Interviewer: Which surface does the binder cover on our target, a PIN domain-containing protein from Asticcacaulis? It is a nanobody, numbered sequentially along its chain.

Target: MTAVLDSSAVLALLWREKGCDIVETYLRDAMISTINLAEVYTKCTERSVDPGVVASVLAKQSVTIVDFSAPQALLAGKLRQQTKALGLSLGDRACLAVAMMERATVVTADKPWANVGLNLKIVVIR

Starting binder: EVQLVESGGGVVQPGGSLRLSCVASRINISRNIVAWYRQTPGNQRDWLATIIPGDSTNYADSVKGRFTVSRDNAKNTVYLQMNSLRPEDTALYYCRDINNRYWGQGTLVTVSS

The predicted pose of the binder on its target:
Amino acid sequence: MTAVLDSSAVLALLWREKGCDIVETYLRDAMISTINLAEVYTKCTERSVDPGVVASVLAKQSVTIVDFSAPQALLAGKLRQQTKALGLSLGDRACLAVAMMERATVVTADKPWANVGLNLKIVVIR
Amino acid sequence: EVQLVESGGGVVQPGGSLRLSCVASRINISRNIVAWYRQTPGNQRDWLATIIPGDSTNYADSVKGRFTVSRDNAKNTVYLQMNSLRPEDTALYYCRDINNRYWGQGTLVTVSS
Repeated sequence: MTAVLDSSAVLALLWREKGCDIVETYLRDAMISTINLAEVYTKCTERSVDPGVVASVLAKQSVTIVDFSAPQALLAGKLRQQTKALGLSLGDRACLAVAMMERATVVTADKPWANVGLNLKIVVIR
Repeated sequence: EVQLVESGGGVVQPGGSLRLSCVASRINISRNIVAWYRQTPGNQRDWLATIIPGDSTNYADSVKGRFTVSRDNAKNTVYLQMNSLRPEDTALYYCRDINNRYWGQGTLVTVSS
């Protein structure tokens, strides 16, 4: 099963938050967009966490980094209409764009994603 | 297709040293996160070390202080310097760019008297 993680799911792994054990069950073929990785690095910078720690967790867990592409950018833009009322950010739409193109399950800690109304499997970890 | 090729493995006595090389083609290795792993028969690959752009590094506890990862951007190569080798370091060693799902063939290191 191919999964795409948003930043909240990766932060749950890093900080051992509630639901991280659910994230771990999706790591056999997991991806993160460089946009969502930037959000993770931002949170780590705020806490003075070495980015090498983040990179090492991704490497150890076999998570693949996916560069944000021009086709993904177009799709993320088109998703604005369907996601605006739920308050989903550009980073959230980047994650959804990767999931749509890869036909992957989304793994997130953010409950509003369950209501996005897209043709995707979305796992809310808590 | 992007390919990282491992080399430099061989037979070495306990306490010895080896330097492994990870040569990249079709990508600029200086911009990527590269990690080293090793695998013994019947086991999953174990993560050993990671290097990121800007050359910050991180190591598994089992190799910290003995192994050093480094990068030579002019040669598009990442190295793993292995010192104070022990018989339990005997394994097939891999490098991987974590933007890439594929694994190379690896390079074999044997530590024995």

Designer: It covers a helical stretch from target P51 to K60 and the neighbouring strand at T64 and I65, flanked by acidic D29, D50 and D67. Every structure and binding outcome here comes from computation, with nothing measured.

Interviewer: Would the binder bind better or worse after N to G at position 58 and I to M at position 98?

Designer: Much better, by prediction, so this mutant becomes the baseline. G58 in CDR2 gives up most contact with target S56. M98 in CDR3 still lies against target A59 and I65, keeping its backbone hydrogen bond to I65, which binder I33 now also reaches. Flexible methionine may fit more easily, but neither replacement is tested alone.

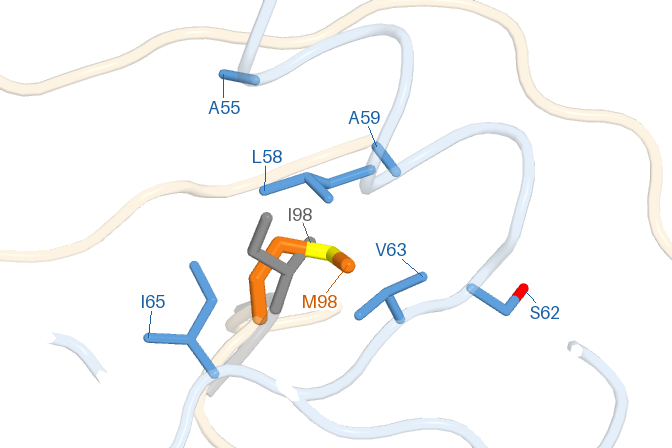
I to M at position 98 near target A59 and I65, with the old side chain gray, the new orange and target residues blue. In every panel, a dashed line is a polar contact in that particular model; a bond that most other predictions lack is treated as absent in the text.

Interviewer: How do I to F at position 33, T to I at 50 and N to F at 99 alter recognition?

Designer: Predicted recognition worsens sharply, with no reliable placement. Binder I33 and T50 ordinarily rest on target A55, where extra bulk may not fit. Phenylalanine also cannot make binder N99's hydrogen bonds to target D67 and the I65 backbone.

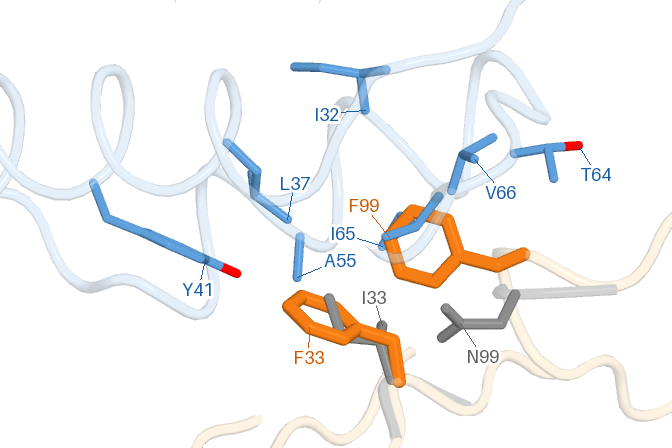
N to F at position 99 and I to F at 33, overlaid on the earlier pose near target A55 and I65.

Interviewer: Is binding lower or higher after R to E at position 96 and N to L at 99?

Designer: Far lower, as modelled, and the pose is uncertain. Binder R96 normally hydrogen-bonds to target T64 and the S62 backbone. Both replacements remove hydrogen-bond donors, a plausible cause.

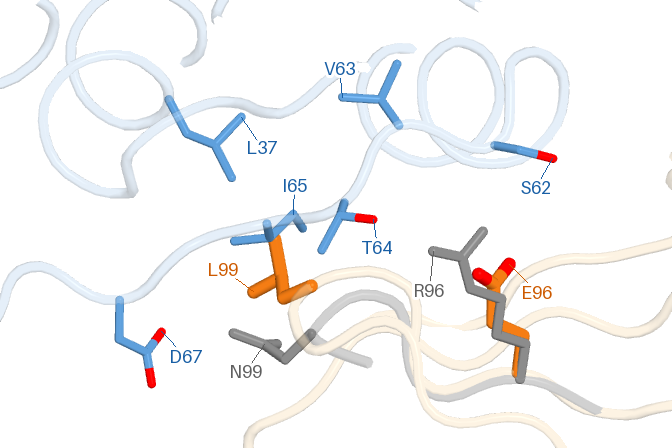
R to E at position 96 and N to L at 99, overlaid on the earlier pose near target S62, T64 and D67.

Interviewer: Any benefit from A to M at position 35, M to E at 98 and N to I at 99?

Designer: None. It's a large predicted liability, without a trustworthy pose. Glutamate may dislike nonpolar target A59 and I65, isoleucine lacks asparagine's amide, and methionine adds bulk where binder A35 only grazes A59.

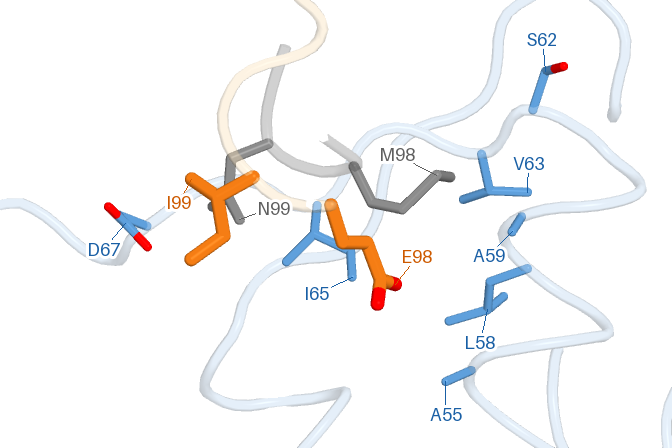
M to E at position 98 and N to I at 99, near target A59, I65 and D67.

Interviewer: Rate I to Y at position 52 with R to N at 101.

Designer: Very harmful, most likely, and no dependable complex emerges. Tyrosine may crowd target P51, which binder I52 touches, and neutral asparagine cannot replace binder R101's salt bridge to target D29.

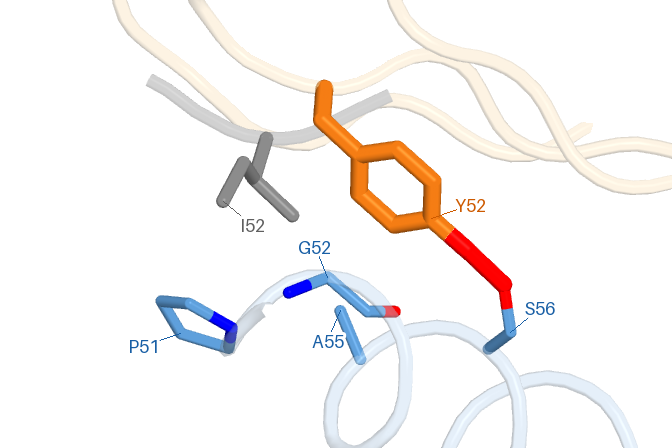
I to Y at position 52, near target P51 and G52.

Interviewer: Would swapping the baseline for G to R at position 58 and N to T at 99 improve our hit?

Designer: No, a predicted setback. Binder R58 gains contact with target G52, V53 and S56, but T99 only leans on target I65, losing the hydrogen bonds. Binder S56 also loses its bond to target D50. Added packing apparently doesn't compensate.

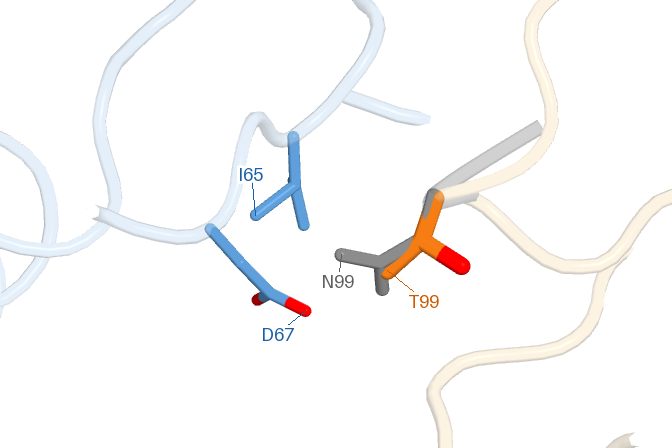
N to T at position 99, near target I65 and D67.

Interviewer: Better or worse after T to L at position 50 and N to L at 99?

Designer: Much worse, apparently, with no settled pose predicted. Leucine may be too large for binder T50's place against target A55 and S56, though losing the amide at 99 could suffice.

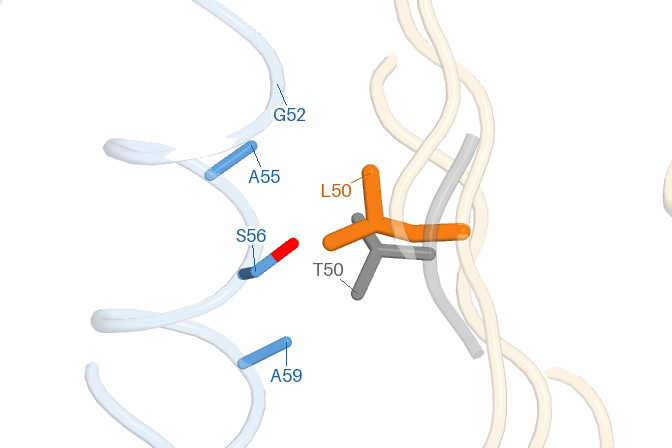
T to L at position 50, near target A55 and S56.

Interviewer: What do A to P at position 35 and R to Y at 101 do to recognition?

Designer: It worsens in the prediction. Binder P35 meets target A59, but binder Y37 stops nestling there, and binder T50 slips off target S56. Y101 keeps contact with target T64 while losing the D29 salt bridge, suggesting that charge matters.

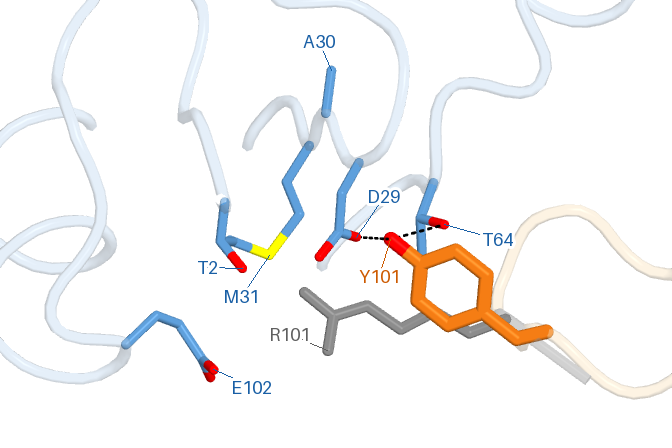
R to Y at position 101, near target D29 and T64.

Interviewer: Lower or higher binding after I to F at position 52 and S to L at 56?

Designer: Far lower is expected, and the placement is unreliable. A ring may again crowd target P51, and leucine lacks binder S56's hydroxyl for bonding to target D50.

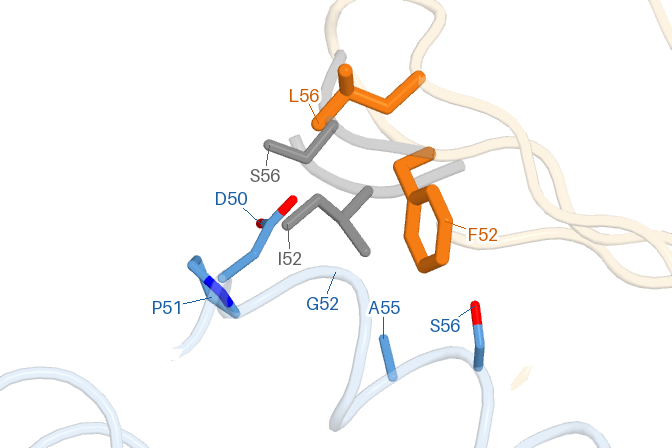
I to F at position 52 and S to L at 56, near target D50 and P51.

Interviewer: Any benefit from I to L at position 52, S to D at 56 and N to D at 100?

Designer: None, a predicted liability. Binder L52 extends from target P51 to G52 and A55, while D100 still only skims target T64. Binder D56 trades a hydrogen bond for negative charge beside target D50, probably causing repulsion.

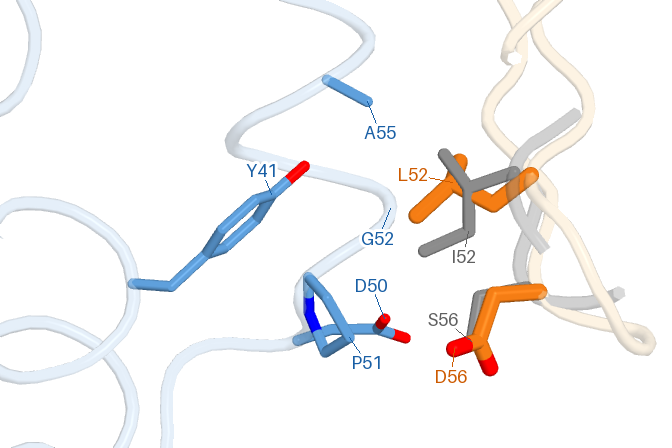
I to L at position 52 and S to D at 56, near target D50, P51 and A55.

Interviewer: Rate T to R at position 50 with G to R at 58.

Designer: Severely harmful, most likely, with no credible pose. Long, charged side chains replace small ones facing target A55 and S56, where room may be short.

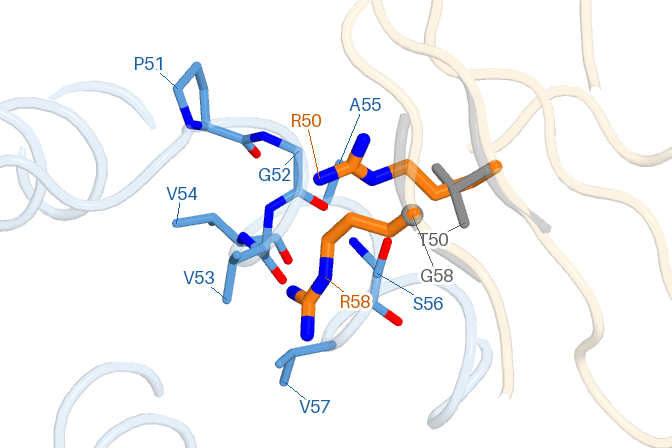
T to R at position 50 and G to R at 58, overlaid on the earlier pose near target A55 and S56.

Interviewer: Would I to V at position 52 and N to S at 100 improve our hit?

Designer: Yes, a predicted improvement, and both enter the baseline. Binder V52 exchanges firm contact with target P51 for light touches on Y41, P51, G52 and A55. Binder S100 brushes target T64 as before. Smaller side chains may ease the fit, but the contacts don't clearly explain the gain.

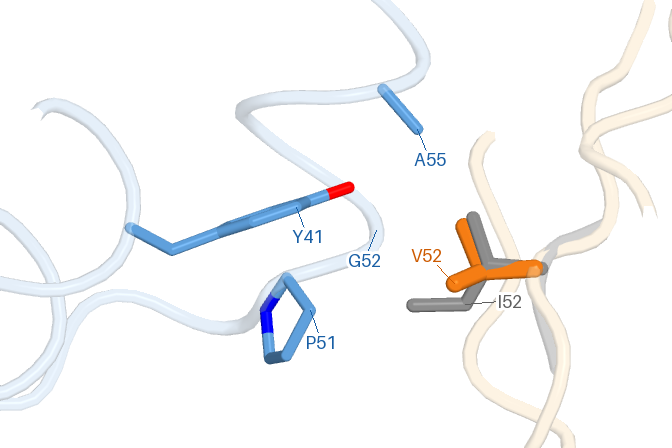
I to V at position 52, near target Y41, P51, G52 and A55.

Interviewer: Better or worse after V to N at position 52, R to K at 96 and R to W at 101?

Designer: Much worse by prediction, with the pose in doubt. Tryptophan cannot form the salt bridge to target D29, lysine may not reproduce arginine's bonding to target T64, and asparagine brings polarity to a largely nonpolar patch.

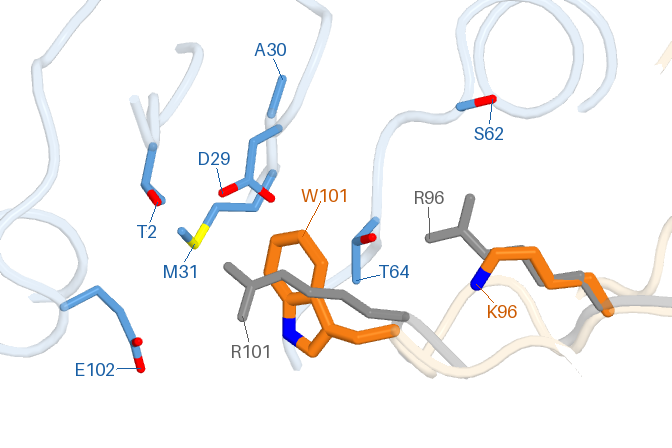
R to W at position 101 and R to K at 96, near target D29, S62 and T64.

Interviewer: How does recognition respond to N to R at position 32, D to G at 55 and R to K at 101?

Designer: Predicted recognition improves, and all three join the baseline. Binder K101 preserves the salt bridge to target D29 and adds packing against M31 and T64, although binder M98 leaves target S62. Binder positions 32 and 55 make no lasting contact before or after, but could contribute indirectly.

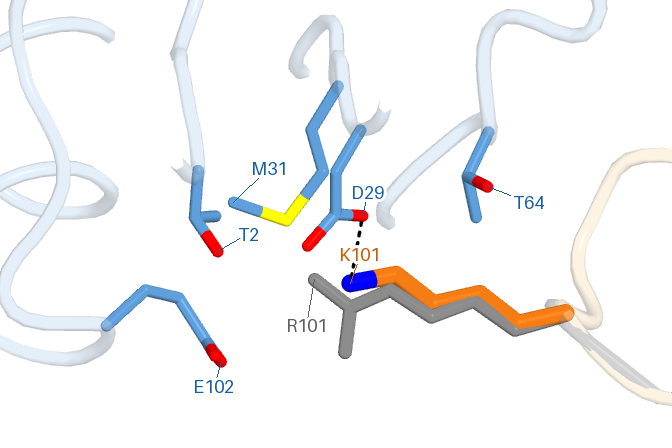
R to K at position 101, near target D29, M31 and T64.

Interviewer: Lower or higher binding after T to N at position 57, M to H at 98 and N to Y at 99?

Designer: Far lower, as computed. Binder N57 loses faint contact with target D50 and G52, while H98 additionally reaches target A55 and L58. Binder Y99 still hydrogen-bonds to target D67, but its bond to the I65 backbone goes, as does binder R96's to target S62. Those losses may outweigh the new contacts.

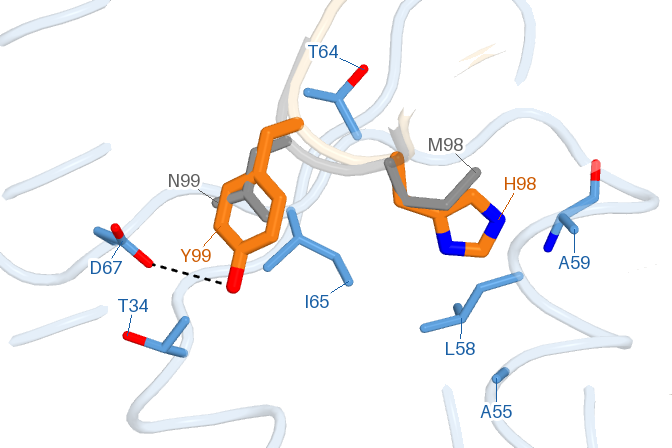
M to H at position 98 and N to Y at 99, near target A55, I65 and D67.

Interviewer: Any benefit from T to H at position 57 and R to E at 96?

Designer: None, a major predicted liability that leaves the pose unresolved. Binder position 57 is peripheral, so suspicion falls on glutamate, which cannot donate arginine's hydrogen bonds to target S62 and T64.

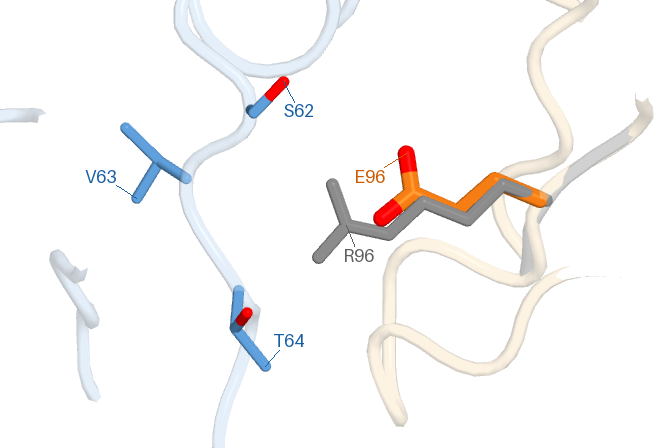
R to E at position 96, overlaid on the earlier pose near target S62 and T64.

Interviewer: Rate T to S at position 57, G to T at 58 and R to N at 96.

Designer: Very harmful, most likely. Binder T58 settles against target S56, but S57 and N96 hold no stable contact, and binder N99 loses its packing on target I65. Asparagine seems too short to reach target S62 and T64.

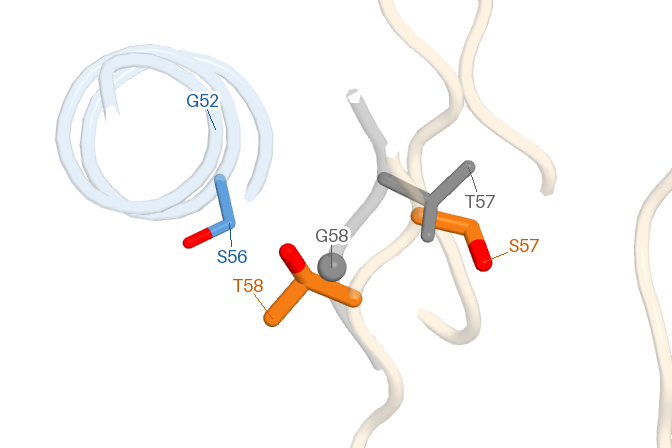
G to T at position 58 and T to S at 57, near target G52 and S56.

Interviewer: Would G to A at position 58 and N to Y at 99 improve our hit?

Designer: No, a large predicted setback. Binder A58 only grazes target G52 and S56. Y99 touches target I65 without either hydrogen bond, a likely cost. Binder T50 and M98 also lose packing against target S56 and I65, respectively.

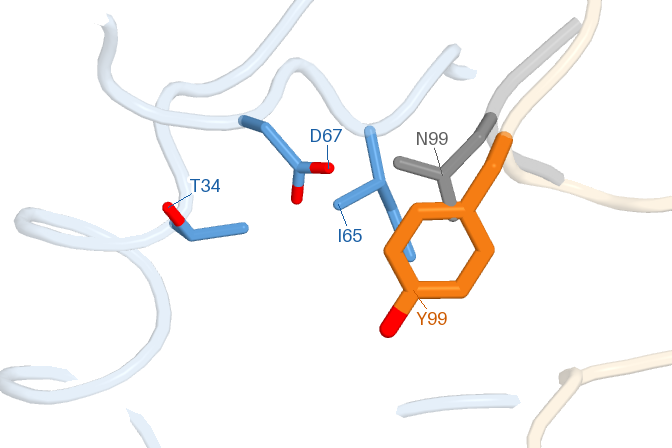
N to Y at position 99, near target I65 and D67.

Interviewer: Better or worse after M to V at position 98 and S to N at 100?

Designer: Much worse, the prediction says. Binder V98 keeps methionine's contacts with target A59 and I65, while N100 drifts off target T64. Binder R96 loses its bond to target S62, and binder K101 leaves target M31. A shifted CDR3 is possible, but the contacts explain this only partly.

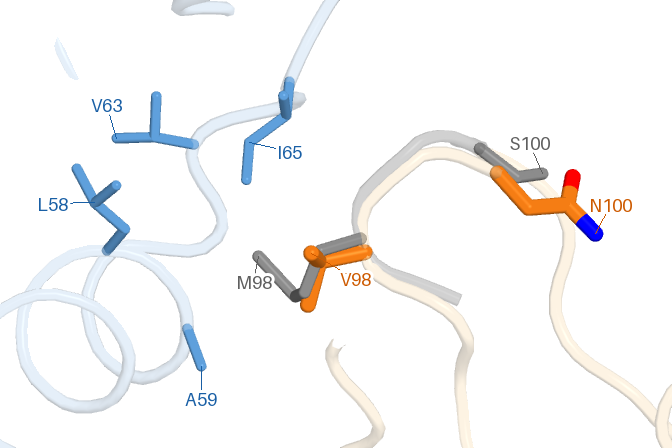
M to V at position 98 and S to N at 100, near target A59 and I65.

Interviewer: Which design comes out best overall?

Designer: The baseline carrying binder R32, V52, G55, G58, M98, S100 and K101. It has a confidently modelled interface and is predicted to bind far better than the start.

Its sequence: EVQLVESGGGVVQPGGSLRLSCVASRINISRRIVAWYRQTPGNQRDWLATIVPGGSTGYADSVKGRFTVSRDNAKNTVYLQMNSLRPEDTALYYCRDMNSKYWGQGTLVTVSS

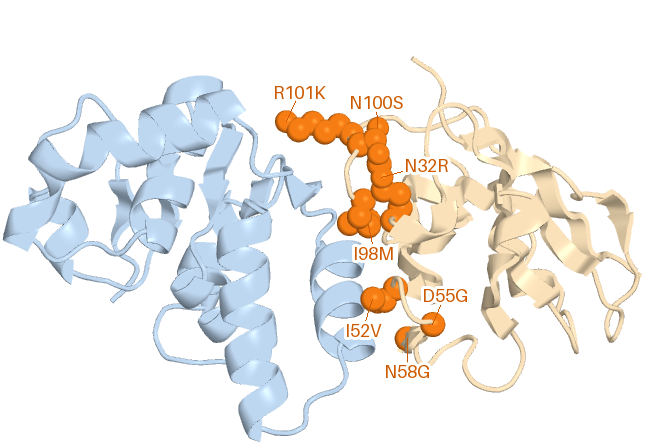
The final complex, target pale blue and binder pale orange, with side chains that differ from the start as orange spheres.

Interviewer: What does this target want from a binder?

Designer: The predictions favor hydrogen bonds along its strand, from binder R96 to target S62 and T64, and from binder N99 to target I65 and D67. Between them, flexible, nonpolar M98 covers target A59 and I65. Binder position 101 suits a positive charge facing target D29, and position 56 a small hydroxyl facing target D50.

Against the helix, they favor keeping binder I33, Y37, W47 and T50, with compact valine at 52 and glycine at 58. They disfavor extra bulk at 50, 52 and 58, acid at 56, uncharged residues at 101, and replacing R96 or N99. Because replacements always come in groups, each preference remains an inference.